# Side-chain swaps in a nanobody against a high-potential iron-sulfur protein

Target, a high-potential iron-sulfur protein from Chitinibacteraceae: MPTRRTFLLQTLPAASLAMVLARVVRAEDPLLAESDPDAIKLSYVADASKVDKARHPSYAAGQRCDTCELYNPPANSATGACSLIKGKQVAGAGWCDQYVP

Starting nanobody (VHH): EVQLVESGGGLVQPGGSLRLSCAASGFTFSTYVMSWVRQAPGKGLEWVADIYLKGNLTYYVDSVKGRFTISRDNAKKSLYLQMNSLRAEDTAVYYCARESRDYDSDDYYDHRGQGTLVTVSS

Co-folded model of the target and the binder:
């Protein structure tokens, strides 16, 4: 069965005509800034201890990127990949409102 | 085996409403971003809406904002699309799609259902 992502290219501007893999080296992906639109939409913070519990009543101690099912590198890493964020790393000590234990 | 089964399509007059459902099985539904995508006759696929894991983050293509509502019930492993104020341009086959969790994948979706046809006609 063909992948559905090939269908999404029809919603992209003409820049897709020369599609080259944008990600060449995963280990060099930049760290996600809290000001990044991707971070803002997930309410991401790089330090879980700074989560605003009034805005996020579901937050509980121990919820961190490095304990989240969607965190991709080993738990001992200070930074790593998150499957909700393309092309950037997240802080292992961080948190977002889509946390999965 | 991952399965996504859409239902709830049909014929409706302009201004009418329909509610689409998608039954998911074979995976941990609550850990995936889910989407509705549609294909109008003779056209390519168009993204309609996304809903994130907990159901509290939703995003819509501009043409459906204020008319369509995506929702999910993680206990029932079900995805929904409430479509109100339907227009002729909403005529399409609607697909339930699962966003890939593979960080390295170039594909946004790794599975979709068979689709359900929505026809909006006078």
């Amino acid at each position: 069965m063909p992948t559905r992502r090939t269908f999404l290219l029809q919603t992209l501007p003409a820049a897709s005509l020369a599609m080259v893999l944008a990600r060449v080296v995963r280990a060099e992906d930049p760290l996600l800034a809290e000001s990044d639109p991707d971070a803002i939409k997930l309410s991401y913070v790089a330090d879980a201890s700074k989560v605003d519990k009034a805005r996020h009543p579901s937050y509980a101690a121990g919820q961190r990127c490095d304990t989240c099912e969607l965190y991709n590198p080993p738990a001992n890493s200070a930074t790593g990949a998150c499957s909700l964020i393309k092309g950037k790393q997240v802080a292992g000590a961080g948190w977002c409102d889509q946390y999965v234990p | 085996e991952v399965q996504l089964v859409e239902s709830g399509g049909g014929l409706v007059q302009p201004g009418g409403s329909l509610r689409l459902s998608c039954a998911a099985s074979g995976f941990t539904f609550s850990t995936y971003v889910m989407s509705w995508v549609r294909q109008a006759p003779g056209k390519g696929l168009e993204w309609v809406a996304d809903i994130y894991l907990k159901g509290n983050l939703t995003y819509y293509v501009d043409s459906v904002k204020g008319r369509f509502t995506i929702s999910r019930d993680n206990a029932k492993k079900s995805l929904y699309l409430q479509m109100n104020s339907l227009r002729a341009e909403d005529t399409a086959v609607y697909y339930c799609a699962r966003e890939s969790r593979d960080y390295d994948s170039d594909d946004y979706y790794d599975h979709r259902g068979q689709g359900t046809l929505v026809t909006v006609s006078s």

The site lay mostly in target loops. The binder's CDR2 met target Gln98 and Tyr99, along with Lys41 and Leu42 on a helix, while its CDR3 reached target residues including Arg26, Asp29, Glu69, Ser83 and Lys86. Residues are numbered sequentially along each chain, not by an antibody scheme.

Binding was never measured; every structure and outcome here was predicted by a model. Each round was compared with the parent sequence, the best design up to that point.

## Round 1: positions 57, 100, 104 and 105

The binder received tryptophan in place of Leu57, alanine in place of Ser100, proline in place of Asp104 and tyrosine in place of Ser105. The set was predicted to be harmful and was dropped.

Binder Asp104 had formed a salt bridge with target Arg26, which proline cannot do; the other residues had made little or no contact. The variant could not be placed reliably, and no single swap could be blamed.

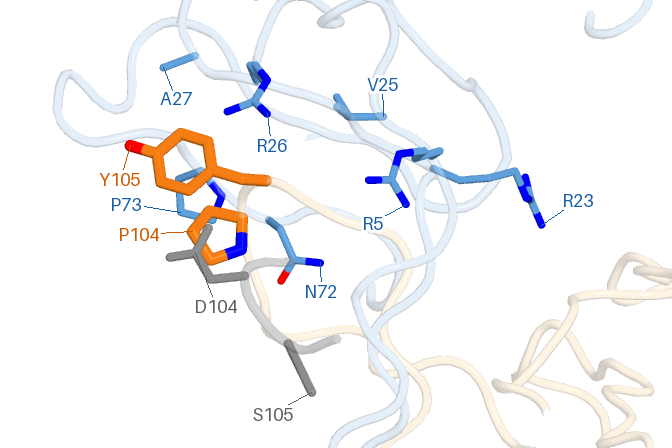
Proline in place of Asp104 and tyrosine in place of Ser105, with old side chains gray, new ones orange and target residues, including Arg23 and Arg26, blue. The close-ups each come from a single predicted structure, whose polar contacts are dashed; the description keeps to bonds found in a majority of the models.

## Round 2: position 107

Threonine in place of Asp107, in CDR3, was predicted to be harmless but no better, so the parent sequence stayed. The aspartate had lacked a steady partner, and threonine only grazed target Arg5. The binder shifted and its Asp104 lost the salt bridge to target Arg26, at no evident net cost.

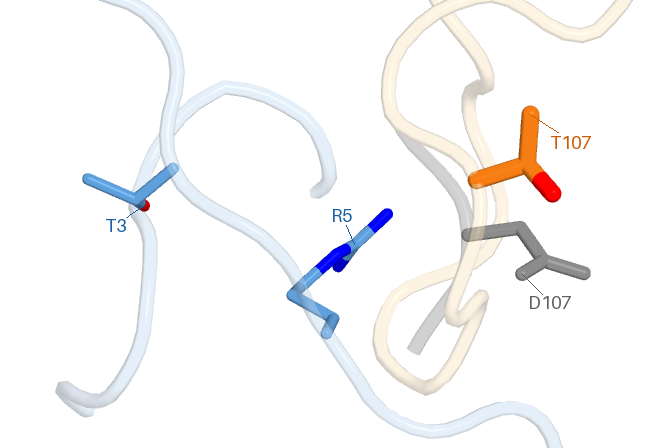
Threonine in place of Asp107, with target Thr3 and Arg5.

## Round 3: position 33

In CDR1, phenylalanine in place of Val33 was predicted to impair binding and was discarded. Valine had lightly touched target Leu84, whereas the variant had no dependable binding position. The aromatic ring may have needed more room than was available.

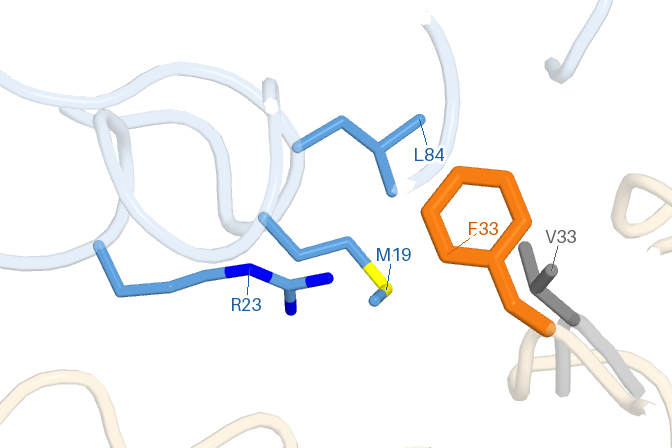
Phenylalanine in place of Val33, with target Met19, Arg23 and Leu84.

## Round 4: position 53

Tryptophan in place of Leu53, in CDR2, was predicted to be severely damaging, and leucine stayed. Its backbone had hydrogen-bonded to target Gln98. No convincing complex emerged with tryptophan, whose bulk perhaps kept that backbone from approaching the target.

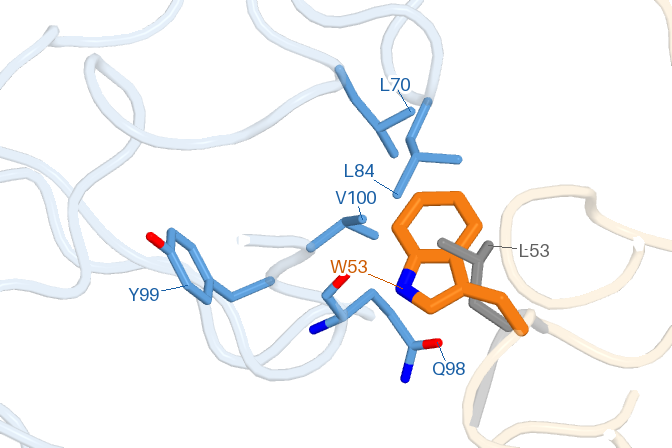
Tryptophan in place of Leu53, overlaid on the earlier pose, with target Leu70, Leu84, Gln98 and Val100.

## Round 5: position 54

Histidine in place of Lys54, in CDR2, was predicted to improve binding and entered the parent sequence.

Like lysine, histidine lay against target Gln98 and hydrogen-bonded to the backbone of target Tyr99, although its own backbone no longer bonded to Gln98. The binder shifted: its Trp47 met target Arg5, its Tyr52 hydrogen-bonded to target Arg4, and its Leu53 reached target Val100. The compact polar ring may have allowed a better fit across the interface.

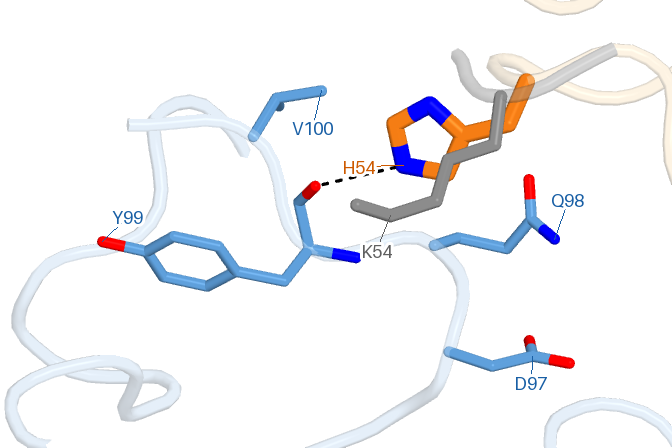
Histidine in place of Lys54, with target Asp97, Gln98, Tyr99 and Val100.

## Round 6: position 31

The CDR1 swap, isoleucine in place of Thr31, was predicted to be harmful and was not kept. Threonine had rested against target Glu69 and Val100, while isoleucine only brushed Leu70 and Val100.

CDR3 gained contacts with target Ser83, Lys86 and Lys88. However, binder Arg101 lost its salt bridge and hydrogen bond to target Glu69, and binder Leu53 left target Val100. These losses probably outweighed the gains.

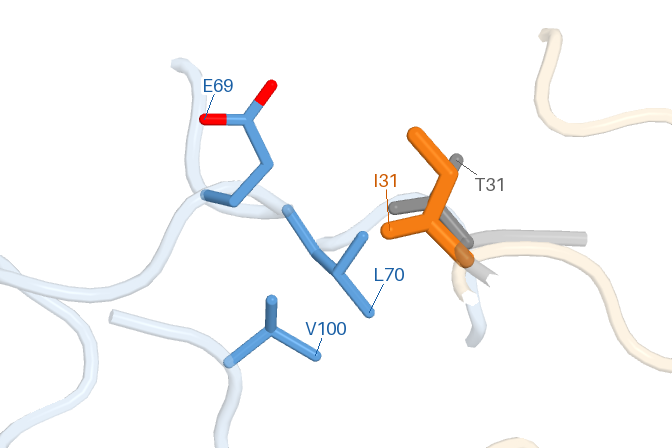
Isoleucine in place of Thr31, with target Glu69, Leu70 and Val100.

## Round 7: position 100

Asparagine in place of Ser100, in CDR3, was predicted to be tolerated without benefit, leaving the parent sequence unchanged. Serine's faint contact with target Lys86 disappeared. Binder Tyr103 and Asp104 gained packing against target Val25 and Arg23, respectively. This may have offset the loss of binder Arg101's bond to the target Glu69 backbone and binder Asp104's salt bridge to target Arg26.

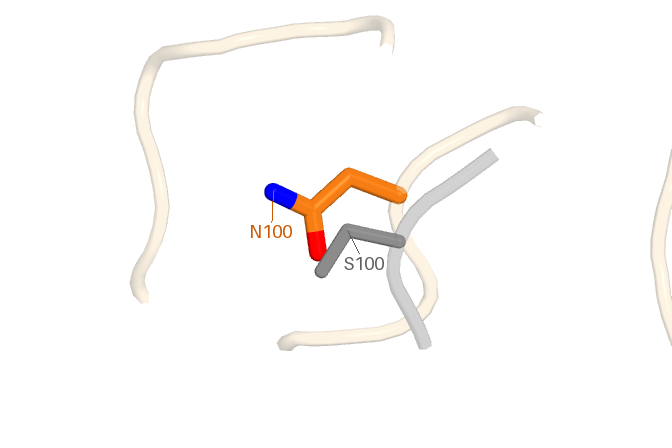
Asparagine in place of Ser100, with no target residue near enough to draw.

## Round 8: positions 99, 100, 101 and 107

CDR3 took asparagine in place of Glu99, asparagine in place of Ser100, glutamine in place of Arg101 and glutamate in place of Asp107. Together they were predicted to be advantageous, and all were carried forward.

The salt bridges from binder Glu99 to target Arg4 and from binder Arg101 to target Glu69 vanished. In the binder, Asn99 had no steady partner, Gln101 still lay against target Ser83, and the Asn100 backbone bonded to target Lys86. Binder Glu107 only skimmed target Leu8, Thr11 and Leu12.

Binder Thr31 and Leu53 traded target Val100 for Leu70 and Leu84, respectively. Neutral amides may have let the loops settle against these leucines, though no swap could be credited individually, and Asn100 alone had changed little.

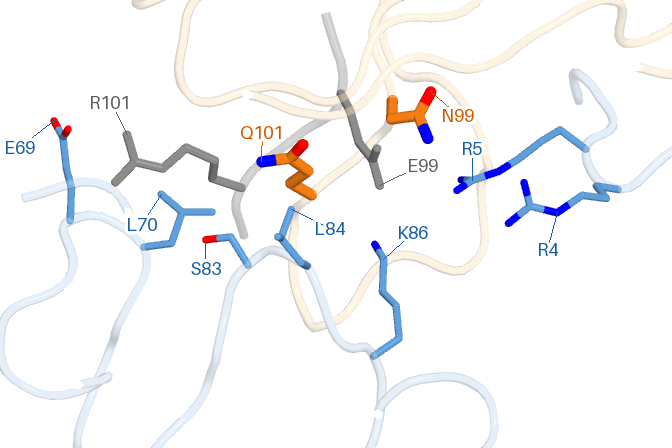
Glutamine in place of Arg101 and asparagine in place of Glu99, with target Arg4, Glu69, Ser83 and Lys86.

## Round 9: position 53

Threonine in place of Leu53 was predicted to impair binding greatly and was rejected. It kept the backbone bond to target Gln98, added hydrogen bonds to that residue and touched target Val100. But leucine's packing against target Leu84 was gone, the binder moved, and its Asp104 left target Arg23. Extra polar bonds apparently could not replace a well-fitted hydrophobic side chain.

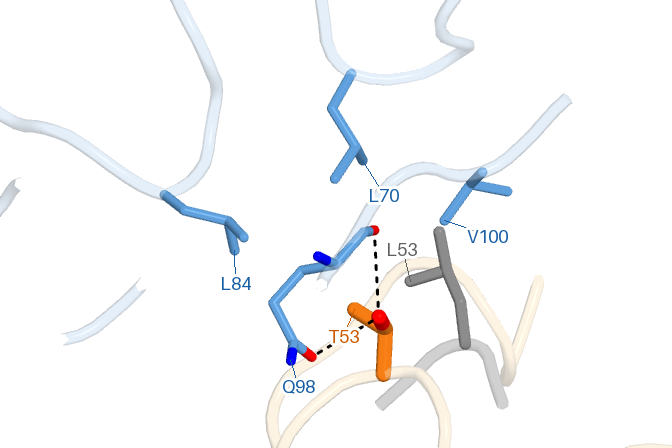
Threonine in place of Leu53, with target Leu70, Leu84, Gln98 and Val100.

## Round 10: position 31

On the current parent sequence, isoleucine in place of Thr31 was predicted to be neutral, and it was not adopted. Either residue rested on target Leu70, though the binder shifted and its Asp104 lost contact with target Arg23. The earlier penalty may have been absent because binder Arg101, with its vulnerable salt bridge, was already gone.

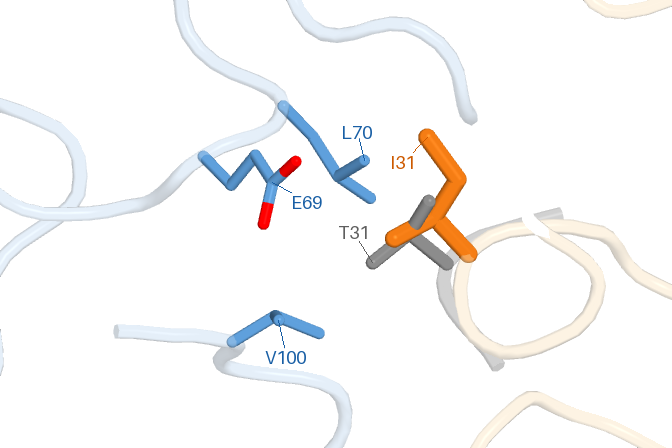
Isoleucine in place of Thr31, with target Glu69, Leu70 and Val100.

## Round 11: position 109

Glutamine in place of Tyr109, in CDR3, was predicted to be harmless, with no gain to carry forward. Neither side chain held a steady contact, which probably explained the indifference. A shift brought binder Leu53 against target Gln98 and Val100 without evident benefit.

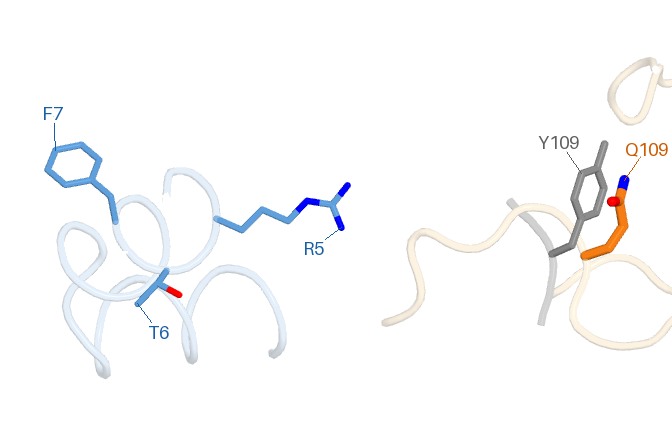
Glutamine in place of Tyr109, with target Arg5, Thr6 and Phe7.

## Round 12: position 101

Glycine in place of Gln101 was predicted to be damaging, so glutamine remained. Packing against target Ser83 dwindled to glancing contact with Ser83 and Lys86, and the binder moved. Removing the side chain probably took away support and may have loosened CDR3.

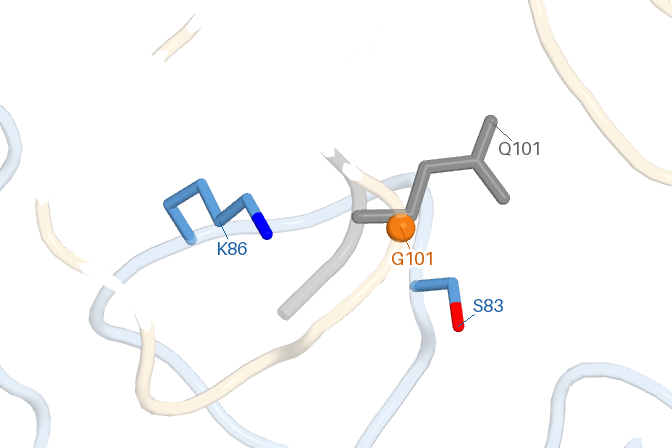
Glycine in place of Gln101, with the old binder overlaid on the new pose beside target Ser83 and Lys86.

## Round 13: position 59

In CDR2, glutamine in place of Tyr59 was predicted to be helpful, and the variant became the parent sequence. Tyrosine had leaned on target Lys41, which glutamine scarcely reached, while binder Leu53 regained target Val100. That contact had also appeared without benefit in round 11, so the contacts did not fully explain the gain.

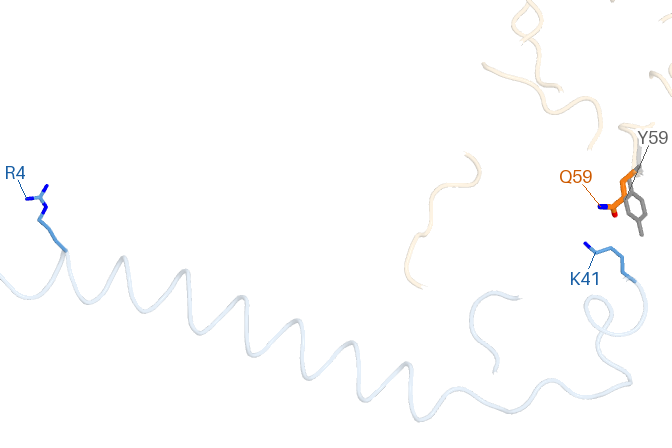
Glutamine in place of Tyr59, with target Arg4 and Lys41.

## Round 14: positions 31, 54, 59 and 107

This round combined isoleucine in place of Thr31, lysine in place of His54, tyrosine in place of Gln59 and aspartate in place of Glu107. The combination was predicted to be very harmful and was dropped.

Binder Lys54 bonded to target Asp97 and Gln98 but lacked histidine's bond to the target Tyr99 backbone. Binder Ile31 gained target Val100 as binder Leu53 lost it. Binder Tyr59 lay against target Met1 and Lys41, and binder Asp107 grazed target Leu12. Undoing the favorable swaps at 54 and 59 was a plausible cause, though neither was isolated here.

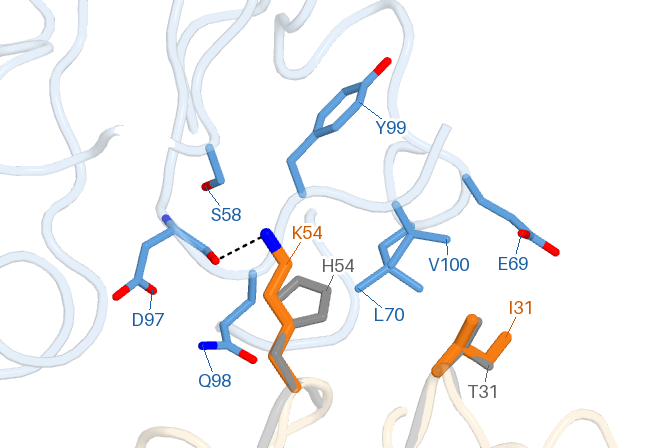
Lysine in place of His54 and isoleucine in place of Thr31, with the old binder overlaid on the new pose beside target Leu70 and Asp97 through Val100.

## Round 15: positions 52, 100, 101 and 105

The swaps were aspartate in place of Tyr52, tryptophan in place of Asn100, tyrosine in place of Gln101 and aspartate in place of Ser105. They were predicted to impair binding severely, and none was kept.

In the parent sequence, Tyr52 had hydrogen-bonded to target Lys41 and packed against target Leu42 and Gln98. Binder Asn100 and Gln101 had engaged target Lys86 and Ser83, while binder Ser105 made little contact. The variant found no reliable placement. Losing the CDR2 ring or crowding CDR3 with aromatics could each have contributed.

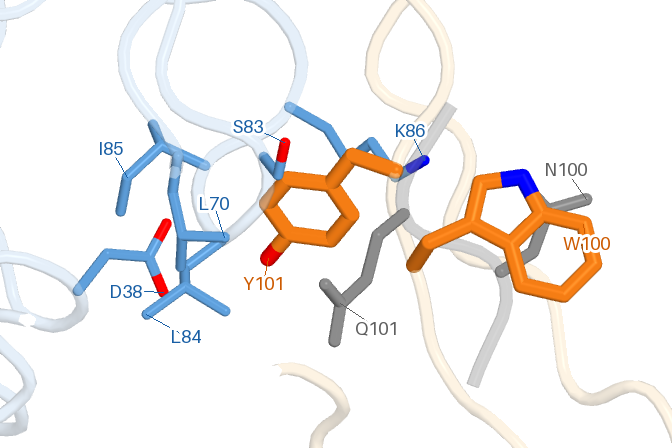
Tyrosine in place of Gln101 and tryptophan in place of Asn100, overlaid on the earlier pose, with target Leu70 and Ser83 through Lys86.

## Round 16: position 101

Serine in place of Gln101 was predicted to be harmful, and the parent sequence stood. Where glutamine had packed against target Ser83, serine only brushed Ser83 and Lys86. The binder shifted, and its Leu53 lost target Leu84 and Val100. Together with the glycine result, this suggested that the position needed reach, which a small polar group could not supply.

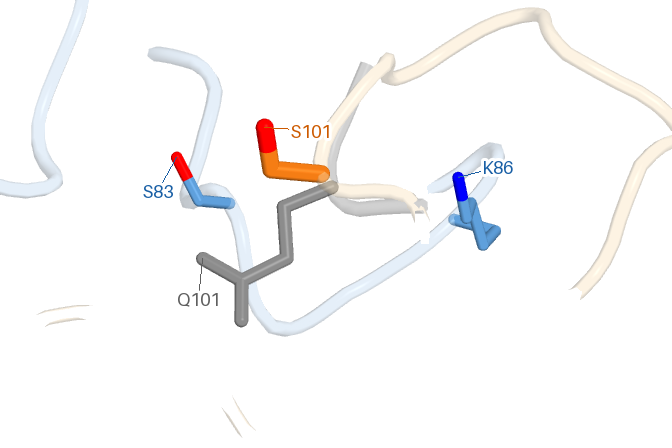
Serine in place of Gln101, with the old binder overlaid on the new pose beside target Ser83 and Lys86.

## Round 17: position 31

Isoleucine in place of Thr31, now alongside binder Gln59, was predicted to be tolerated but no better, so threonine stayed. Both branched side chains lay against target Leu70, and the added hydrophobicity seemed to offer nothing.

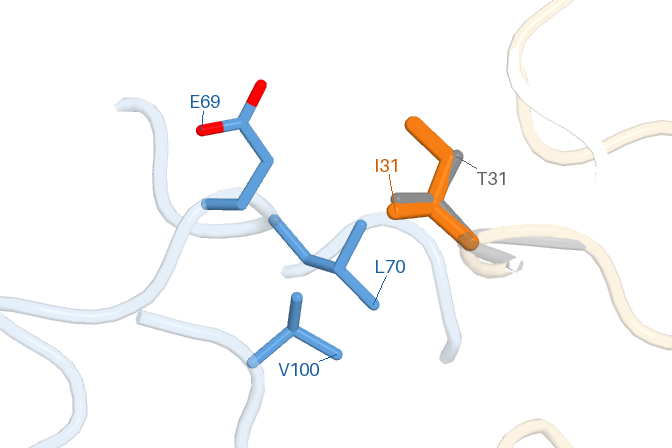
Isoleucine in place of Thr31, with the old binder overlaid on the new pose beside target Glu69, Leu70 and Val100.

## The final design and what the predictions favored

The best design came from round 13: EVQLVESGGGLVQPGGSLRLSCAASGFTFSTYVMSWVRQAPGKGLEWVADIYLHGNLTQYVDSVKGRFTISRDNAKKSLYLQMNSLRAEDTAVYYCARNNQDYDSDEYYDHRGQGTLVTVSS

It carried His54, Gln59, Asn99, Asn100, Gln101 and Glu107. It was predicted to bind far better than the starting nanobody, with a confidently modelled interface.

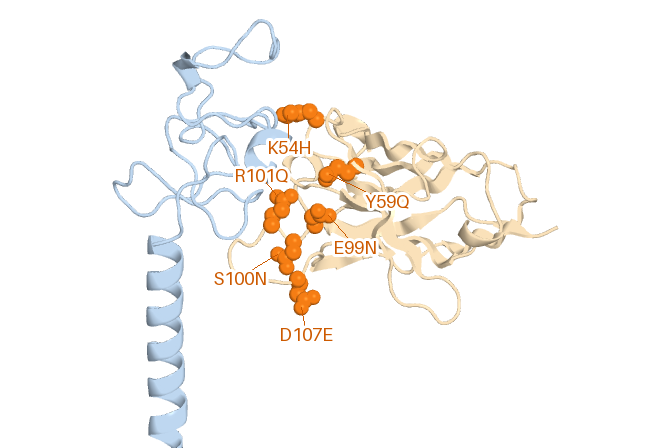
The final complex, with the target pale blue, the binder pale orange and side chains that differ from the start as orange spheres.

In CDR2, the predictions favored a close fit around target Gln98. Binder Tyr52 supplied a ring and a hydrogen bond beside target Lys41 and Leu42, and binder Asn56 bonded to target Gln98. Position 53 did best with leucine, a medium-sized hydrophobic residue against target Leu84 and Val100. Histidine was preferred to lysine at 54, and glutamine to tyrosine at 59.

In CDR3, they favored neutral amides at 99 to 101, introduced together with Glu107, and enough length at 101 to pack against target Ser83. The backbones of binder Asn100 and Asp102 held target Lys86. Binder Tyr103 bonded to target Asp29 and lay against target Ala81, Gly87 and Lys88, while binder Asp104 paired with target Arg26.

The predictions argued against bulky aromatics at binder positions 33 and 53, threonine at 53, and very small residues at 101. Single swaps at 31, 107 and 109 brought no gain. Overall, side chains that fitted the surface appeared to matter more than added hydrogen bonds or salt bridges.